# Minibinder design against an RNA polymerase sigma-70 factor

The target is an RNA polymerase sigma-70 factor from Chitinophaga, possibly one domain of it.

Target sequence: MKYSQLDSDALLLNVRSGNAAAFSELYGRFWEPFYLFVYRRLRNEDDAKDVVQNVFVNIWLRREQMMVNNAAEPYLYTMLRNEMLKGISRSIKDRSRQQEMETLLQPELEQLLTPMQKEIIFNHIDGLVNDLPDRMQQVYRLSHEEQLGVREIASRLELSEQTVRNHLNAALKKLRFGLKEALLLILLADLV

Starting minibinder, 64 residues: MSEEERERRRQRYYRRRLARALIRFRAEARSPDPDLDRLGDIFEDAADALFQAIFVPGGPEFRR

Every structure and every binding outcome below was computed from predicted models; nothing was measured.

1. The first candidate carried I23->K/A46->L, and its predicted binding was far weaker than that of the starting design, which remained the current lead. In the lead, I23 on helix 1 lay against the target's L112, while A46 on helix 2 came only loosely near the target's L183. With both substitutions in place, the model no longer settled on a dependable placement, so there were no new contacts to read. Lysine would bring a charge to a greasy leucine, a likely problem, but the larger side chain at 46 was not tested separately.

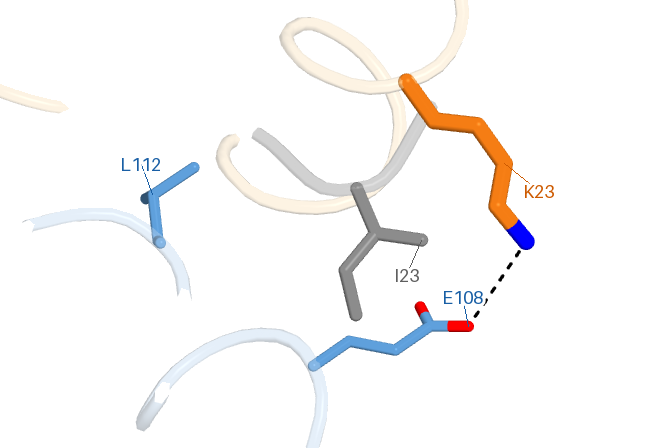
Close-up of I23->K near target residues E108 and L112, with the old side chain in gray, the new one in orange and the target in blue. Each close-up shows one of several predicted models, with close polar atoms joined by dashes; the text follows the consensus of the predictions, so the two can differ.

2. F25->W/R64->Q gave stronger predicted binding and became the current lead. F25 on helix 1 had rested on the target's L187; W25 covered both L187 and L191. Residue 64, in the tail, had no lasting target contact before or after. Tryptophan's larger aromatic surface probably suits this leucine-rich patch, though the pair was tested together. Elsewhere, R15 gained a salt bridge with the target's E110 and R38 a hydrogen bond to its Q53, while P60 lost its packing on H144.

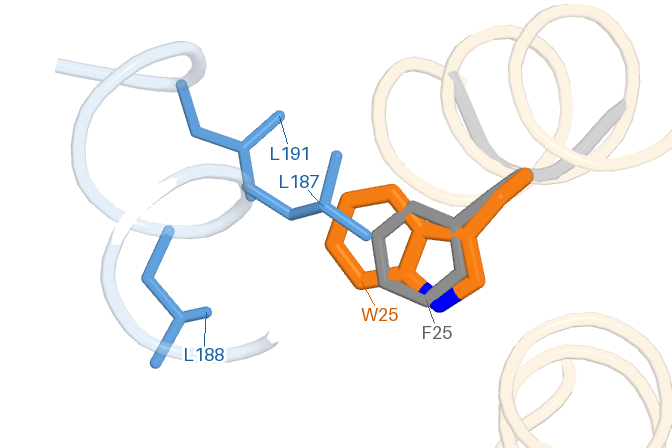
Close-up of F25->W beside target residues L187, L188 and L191, with the old binder laid onto the new pose.

3. With R15->M/Q52->E, predicted binding was weaker, and the current lead stayed. R15 on helix 1 had formed a salt bridge with the target's E110. M15 lay against Q106, E108 and L109 instead, and as an uncharged residue it could not replace that bridge, which may be part of the cost. On helix 2, Q52 had sat loosely near the target's R176, and E52 held no steady contact. The pose also shifted, and R16 exchanged its hydrogen bond to the backbone of E102 for a salt bridge with E108.

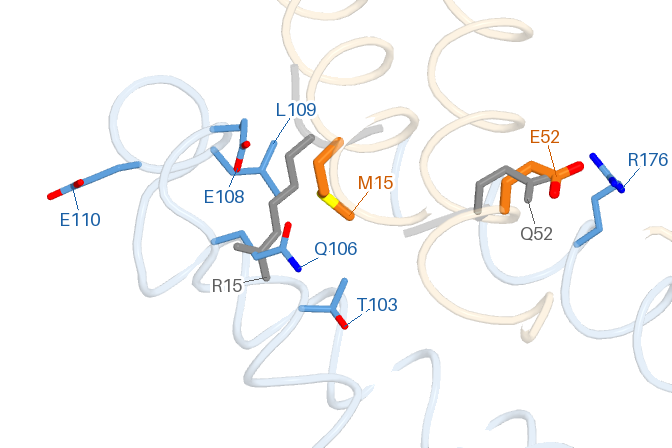
Close-up of R15->M and Q52->E with target residues T103, Q106, E108, L109, E110 and R176.

4. R16->N/E44->P left predicted binding about level with the current lead, which was kept. N16 on helix 1 still packed on the target's E102 and L105, but lost the arginine's hydrogen bond to the E102 backbone. On helix 2, proline could not carry on E44's salt bridge with the target's K180. New contacts may have offset these losses: L18 reached L109, L22 reached L112, and the W25 side chain hydrogen-bonded to the backbone of L187, even as W25 left L191.

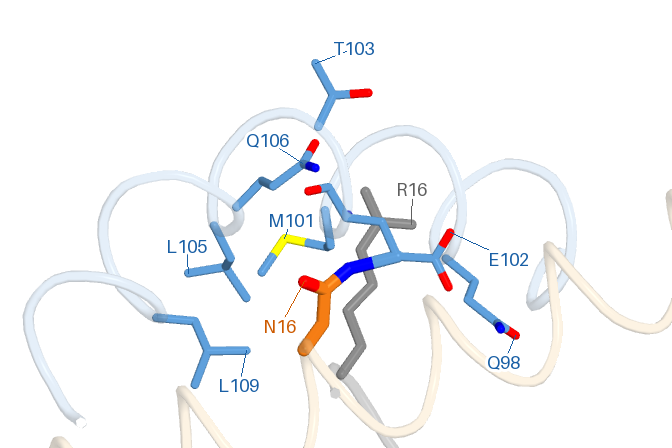
Close-up of R16->N with target residues Q98, M101, E102, T103, L105, Q106 and L109.

5. R15->M/P32->G was predicted to bind more weakly, so the lead did not change. M15 packed on the target's L104 and L109 and again gave up the salt bridge with E110. In the loop after helix 1, P32 had rested on the target's W31 and Y35, and glycine, with no side chain to offer, made no steady contact there. Both losses could matter. R15->M had now accompanied weaker predictions twice, each time with a different partner, which is suggestive but does not isolate it.

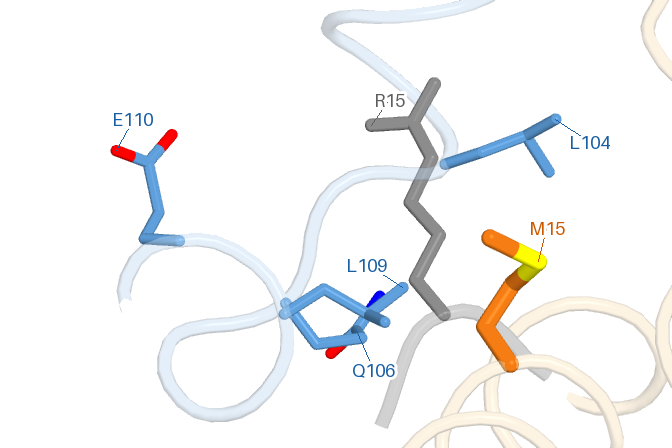
Close-up of R15->M with target residues L104, Q106, L109 and E110.

6. D33->R/I54->M came out about equal to the current lead, and the lead was retained. D33, in the loop, had sat near the target's E45, an unfavorable pairing of like charges; R33 turned it into a salt bridge and kept the backbone hydrogen bond to K49. On helix 2, M54 held I54's contacts with the target's F122 and I125 and added I121 and L179. Those local gains came with losses elsewhere, including R15's bridge to E110 and R30's packing on Y27, which may explain the lack of net change.

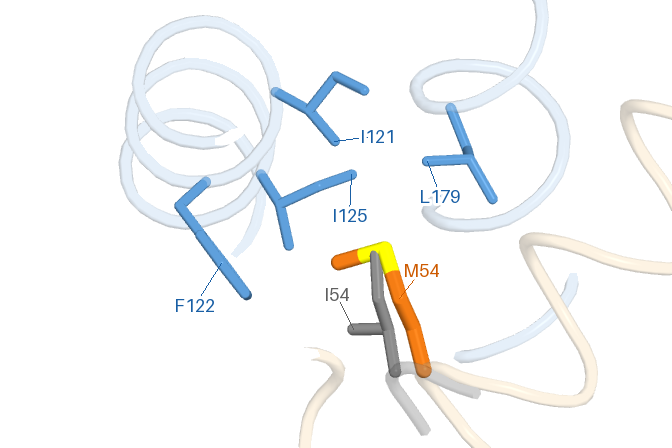
Close-up of I54->M with target residues I121, F122, I125 and L179.

7. A47->L/L50->H was predicted to bind far more weakly, leaving the current lead in place. Both positions lie on helix 2. A47 had packed on the target's K180, and L50 on its L179 and L183. The model found no reliable arrangement for the new pair. Histidine is more polar than leucine and probably fits poorly between two leucines, but the bulkier residue at 47 changed at the same time, so the blame cannot be assigned here.

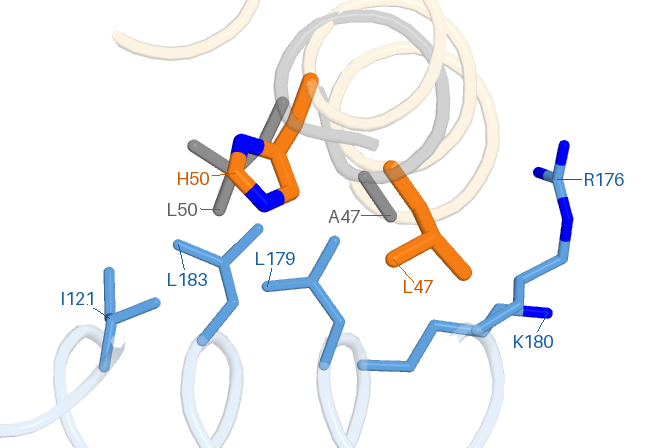
Close-up of L50->H and A47->L laid onto the earlier pose, with target residues I121, R176, L179, K180 and L183.

8. D33->K/R38->A produced no clear change in predicted binding, and the current lead carried on. K33 had no steady contact, losing both the awkward closeness to the target's E45 and the backbone hydrogen bond to K49. At the start of helix 2, R38 had bridged to the target's D50 and hydrogen-bonded to Q53; alanine can do neither. R12 picked up a salt bridge with E102, which may have compensated in part. R38's polar contacts therefore did not look indispensable in this background.

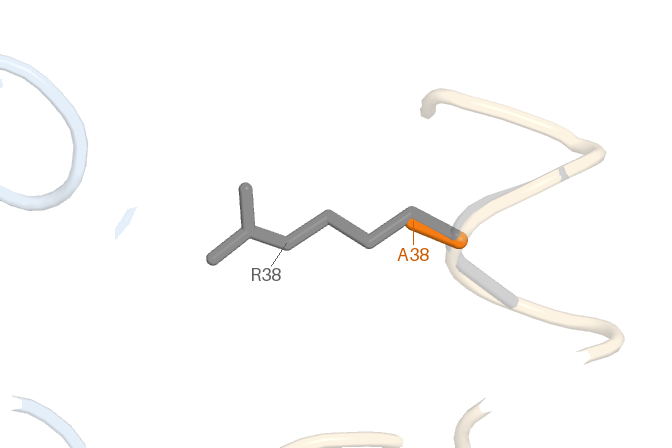
Close-up of R38->A, with no target residue near enough to be drawn.

9. R26->I, tested alone, made predicted binding far weaker, and the current lead stood. From helix 1, the side chain of R26 had formed a salt bridge with the target's D190 and a hydrogen bond to the backbone of L112, while its own backbone hydrogen-bonded to Y27. I26 came only loosely near A20 and D190. Isoleucine has neither the charge nor the hydrogen-bonding groups to replace arginine, the likely reason for the drop. With no second substitution, this result belongs to position 26.

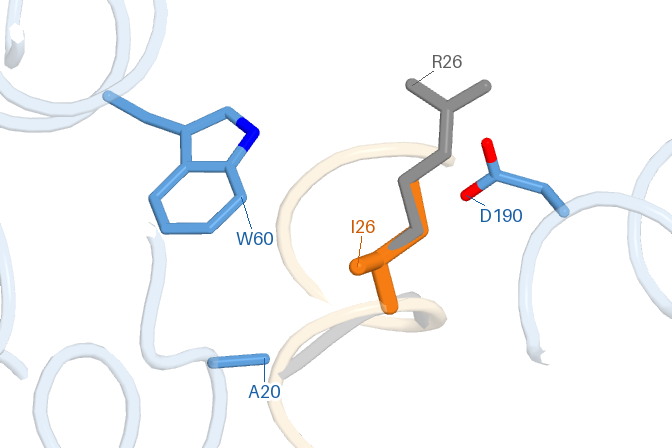
Close-up of R26->I with target residues A20, W60 and D190, the old binder laid onto the new pose.

10. E28->L, also a single substitution, was predicted to bind about as well as the current lead, which was not replaced. E28 on helix 1 had formed a salt bridge with the target's K49, while L28 made no steady contact. The pose shifted too, and R15's bridge to E110 and R16's hydrogen bond to the E102 backbone disappeared. Only losses were seen, so the contacts do not explain why the prediction held up.

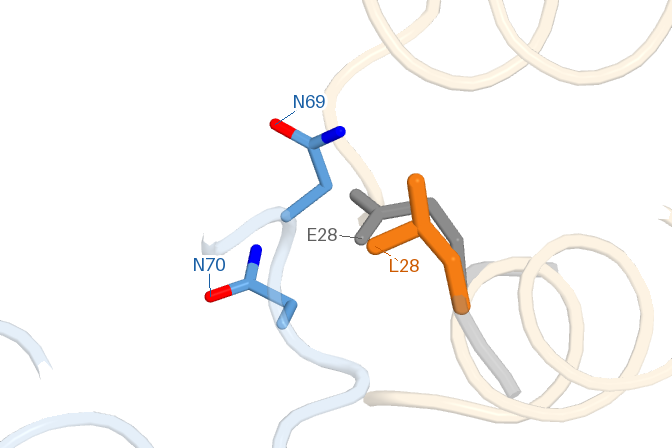
Close-up of E28->L with target residues N69 and N70, the old binder laid onto the new pose.

11. I23->L/D33->G matched the current lead in predicted binding, within a small margin, and was not carried forward. L23 kept I23's packing on the target's V57 and L112 and added W60, as might be expected of one greasy side chain replacing another of similar size. G33 lost the backbone hydrogen bond to K49 as well as the closeness to E45. R15's bridge to E110 was absent again, without a clear penalty.

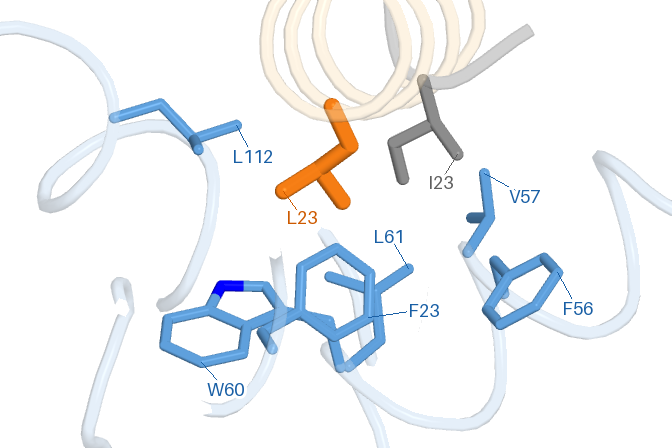
Close-up of I23->L with target residues F23, F56, V57, W60, L61 and L112.

12. P60->R, on its own, gave stronger predicted binding and became the current lead. P60, near the start of the short helix 3, had no steady contact in the previous lead. R60 came loosely near the target's E145 and Q147, where a positive charge plausibly suits the glutamate. The pose shifted as well: R12 gained a salt bridge with E102, while I23 left V57 and A27 left Y27. The benefit may therefore not be entirely local.

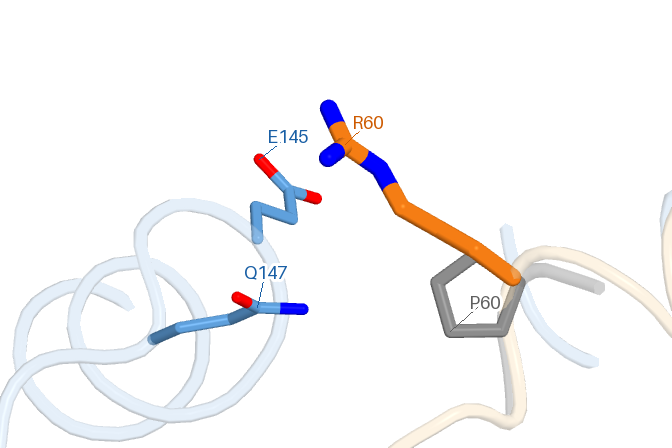
Close-up of P60->R with target residues E145 and Q147, the old binder laid onto the new pose.

13. A53->L/V56->G was predicted to bind more strongly and replaced the current lead. Position 53 is on helix 2 and position 56 in the loop that follows; neither touched the target before or after. The contacts do not account for the gain. An effect within the binder itself is possible, but nothing here shows it, and the two substitutions were not separated.

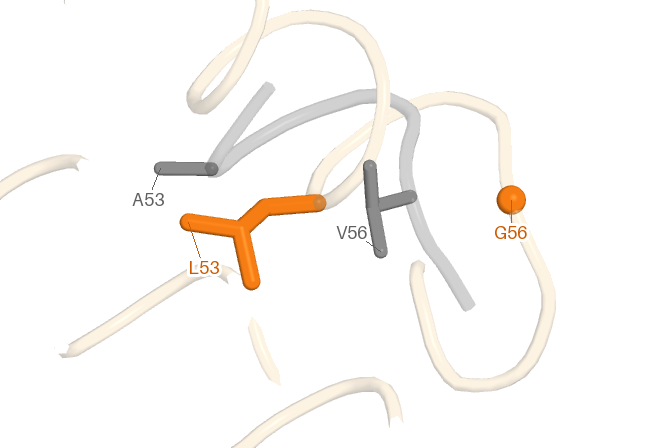
Close-up of A53->L and V56->G, with no target residue near enough to be drawn.

14. R8->M/A47->M was about even with the current lead in predicted binding, and the lead remained. Residue 8, early in helix 1, had no steady contact in either form. M47 spread from A47's single partner, K180, to R176, L179 and L183 as well, yet this extra packing brought no clear benefit. It does suggest that a longer, greasy side chain can be accommodated at 47.

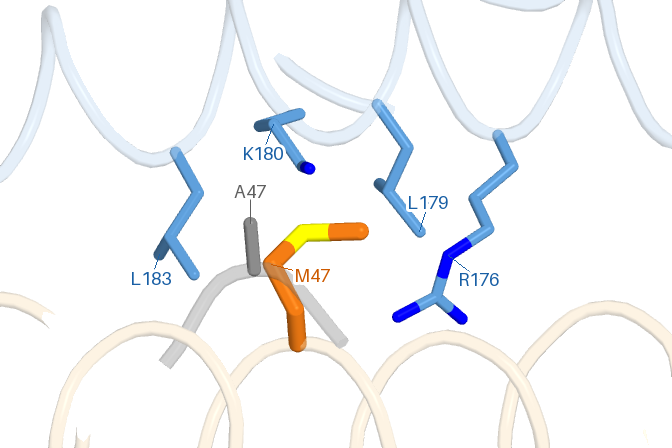
Close-up of A47->M with target residues R176, L179, K180 and L183.

15. I23->Y/P32->S left predicted binding roughly where it was, and the current lead was kept. I23 had packed on the target's F23, whereas Y23 held no steady contact. Residue 32 had none in either form. Losing this one contact evidently cost little in the model, and the remaining contacts do not say why.

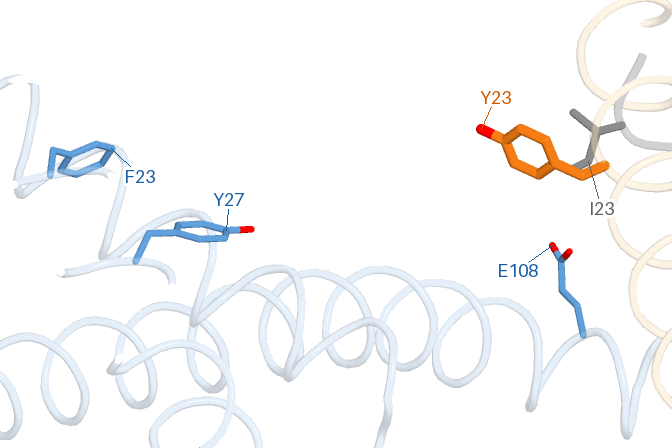
Close-up of I23->Y with target residues F23, Y27 and E108.

16. L22->Q, a lone substitution, weakened predicted binding, and the current lead held. L22 on helix 1 had packed on the target's L112, L113 and L187. Q22 kept L112, adding a hydrogen bond to its backbone, but lost the other two. Glutamine's polar end is probably a poor match for this greasy cluster. The pose also shifted, and both R26's hydrogen bond to the L112 backbone and R60's to the E145 backbone were lost.

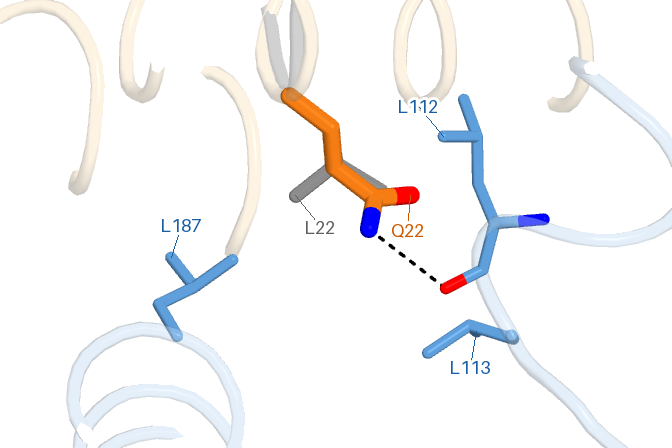
Close-up of L22->Q with target residues L112, L113 and L187, the old binder laid onto the new pose.

The best design overall was the candidate with A53->L/V56->G, which also carried F25->W/R64->Q and P60->R. Its predicted binding was far stronger than that of the starting design.

Final design: MSEEERERRRQRYYRRRLARALIRWRAEARSPDPDLDRLGDIFEDAADALFQLIFGPGGREFRQ

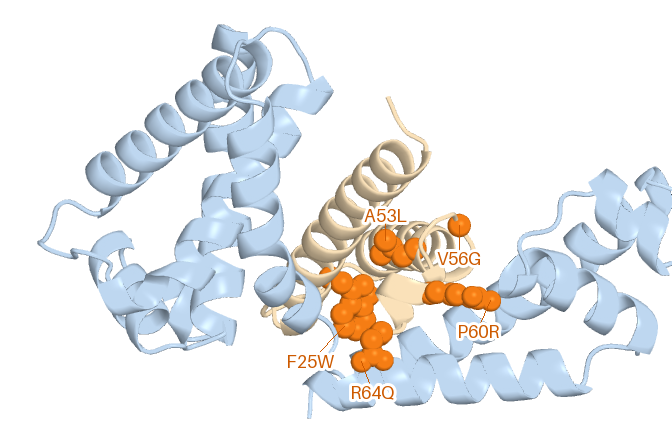
The whole final complex, with the target in pale blue, the binder in pale orange and the side chains that differ from the start shown as orange spheres.

What this target wants, according to the predictions, is a greasy core framed by well-placed charges. On helix 1, they favor leucine at 22, against L112, L113 and L187, and arginine at 26, for D190 and the L112 backbone; each was supported by a single substitution. A broad aromatic at 25 appears to suit L187 and L191, though it was tested with a silent partner. Position 23 tolerated leucine and tyrosine, but lysine appeared only in a failed pair and is best avoided.

On helix 2, F43, L50, F51, I54 and F55 fill the groove lined by F122, I125, L179 and L183. Of these, only 50 and 54 were varied: methionine was tolerated at 54, and histidine at 50 is a doubtful choice. Arginine at 60 is favored near E145. D48 and R63 pair with R176 and D126, but were never tested.

Arginine at 15 is a sensible default opposite E110, although its bridge vanished from several candidates without a clear penalty. Positions 28, 33 and 38 look more forgiving. The predictions warn most clearly against removing the charge at 26 or placing polar groups in the leucine-lined core.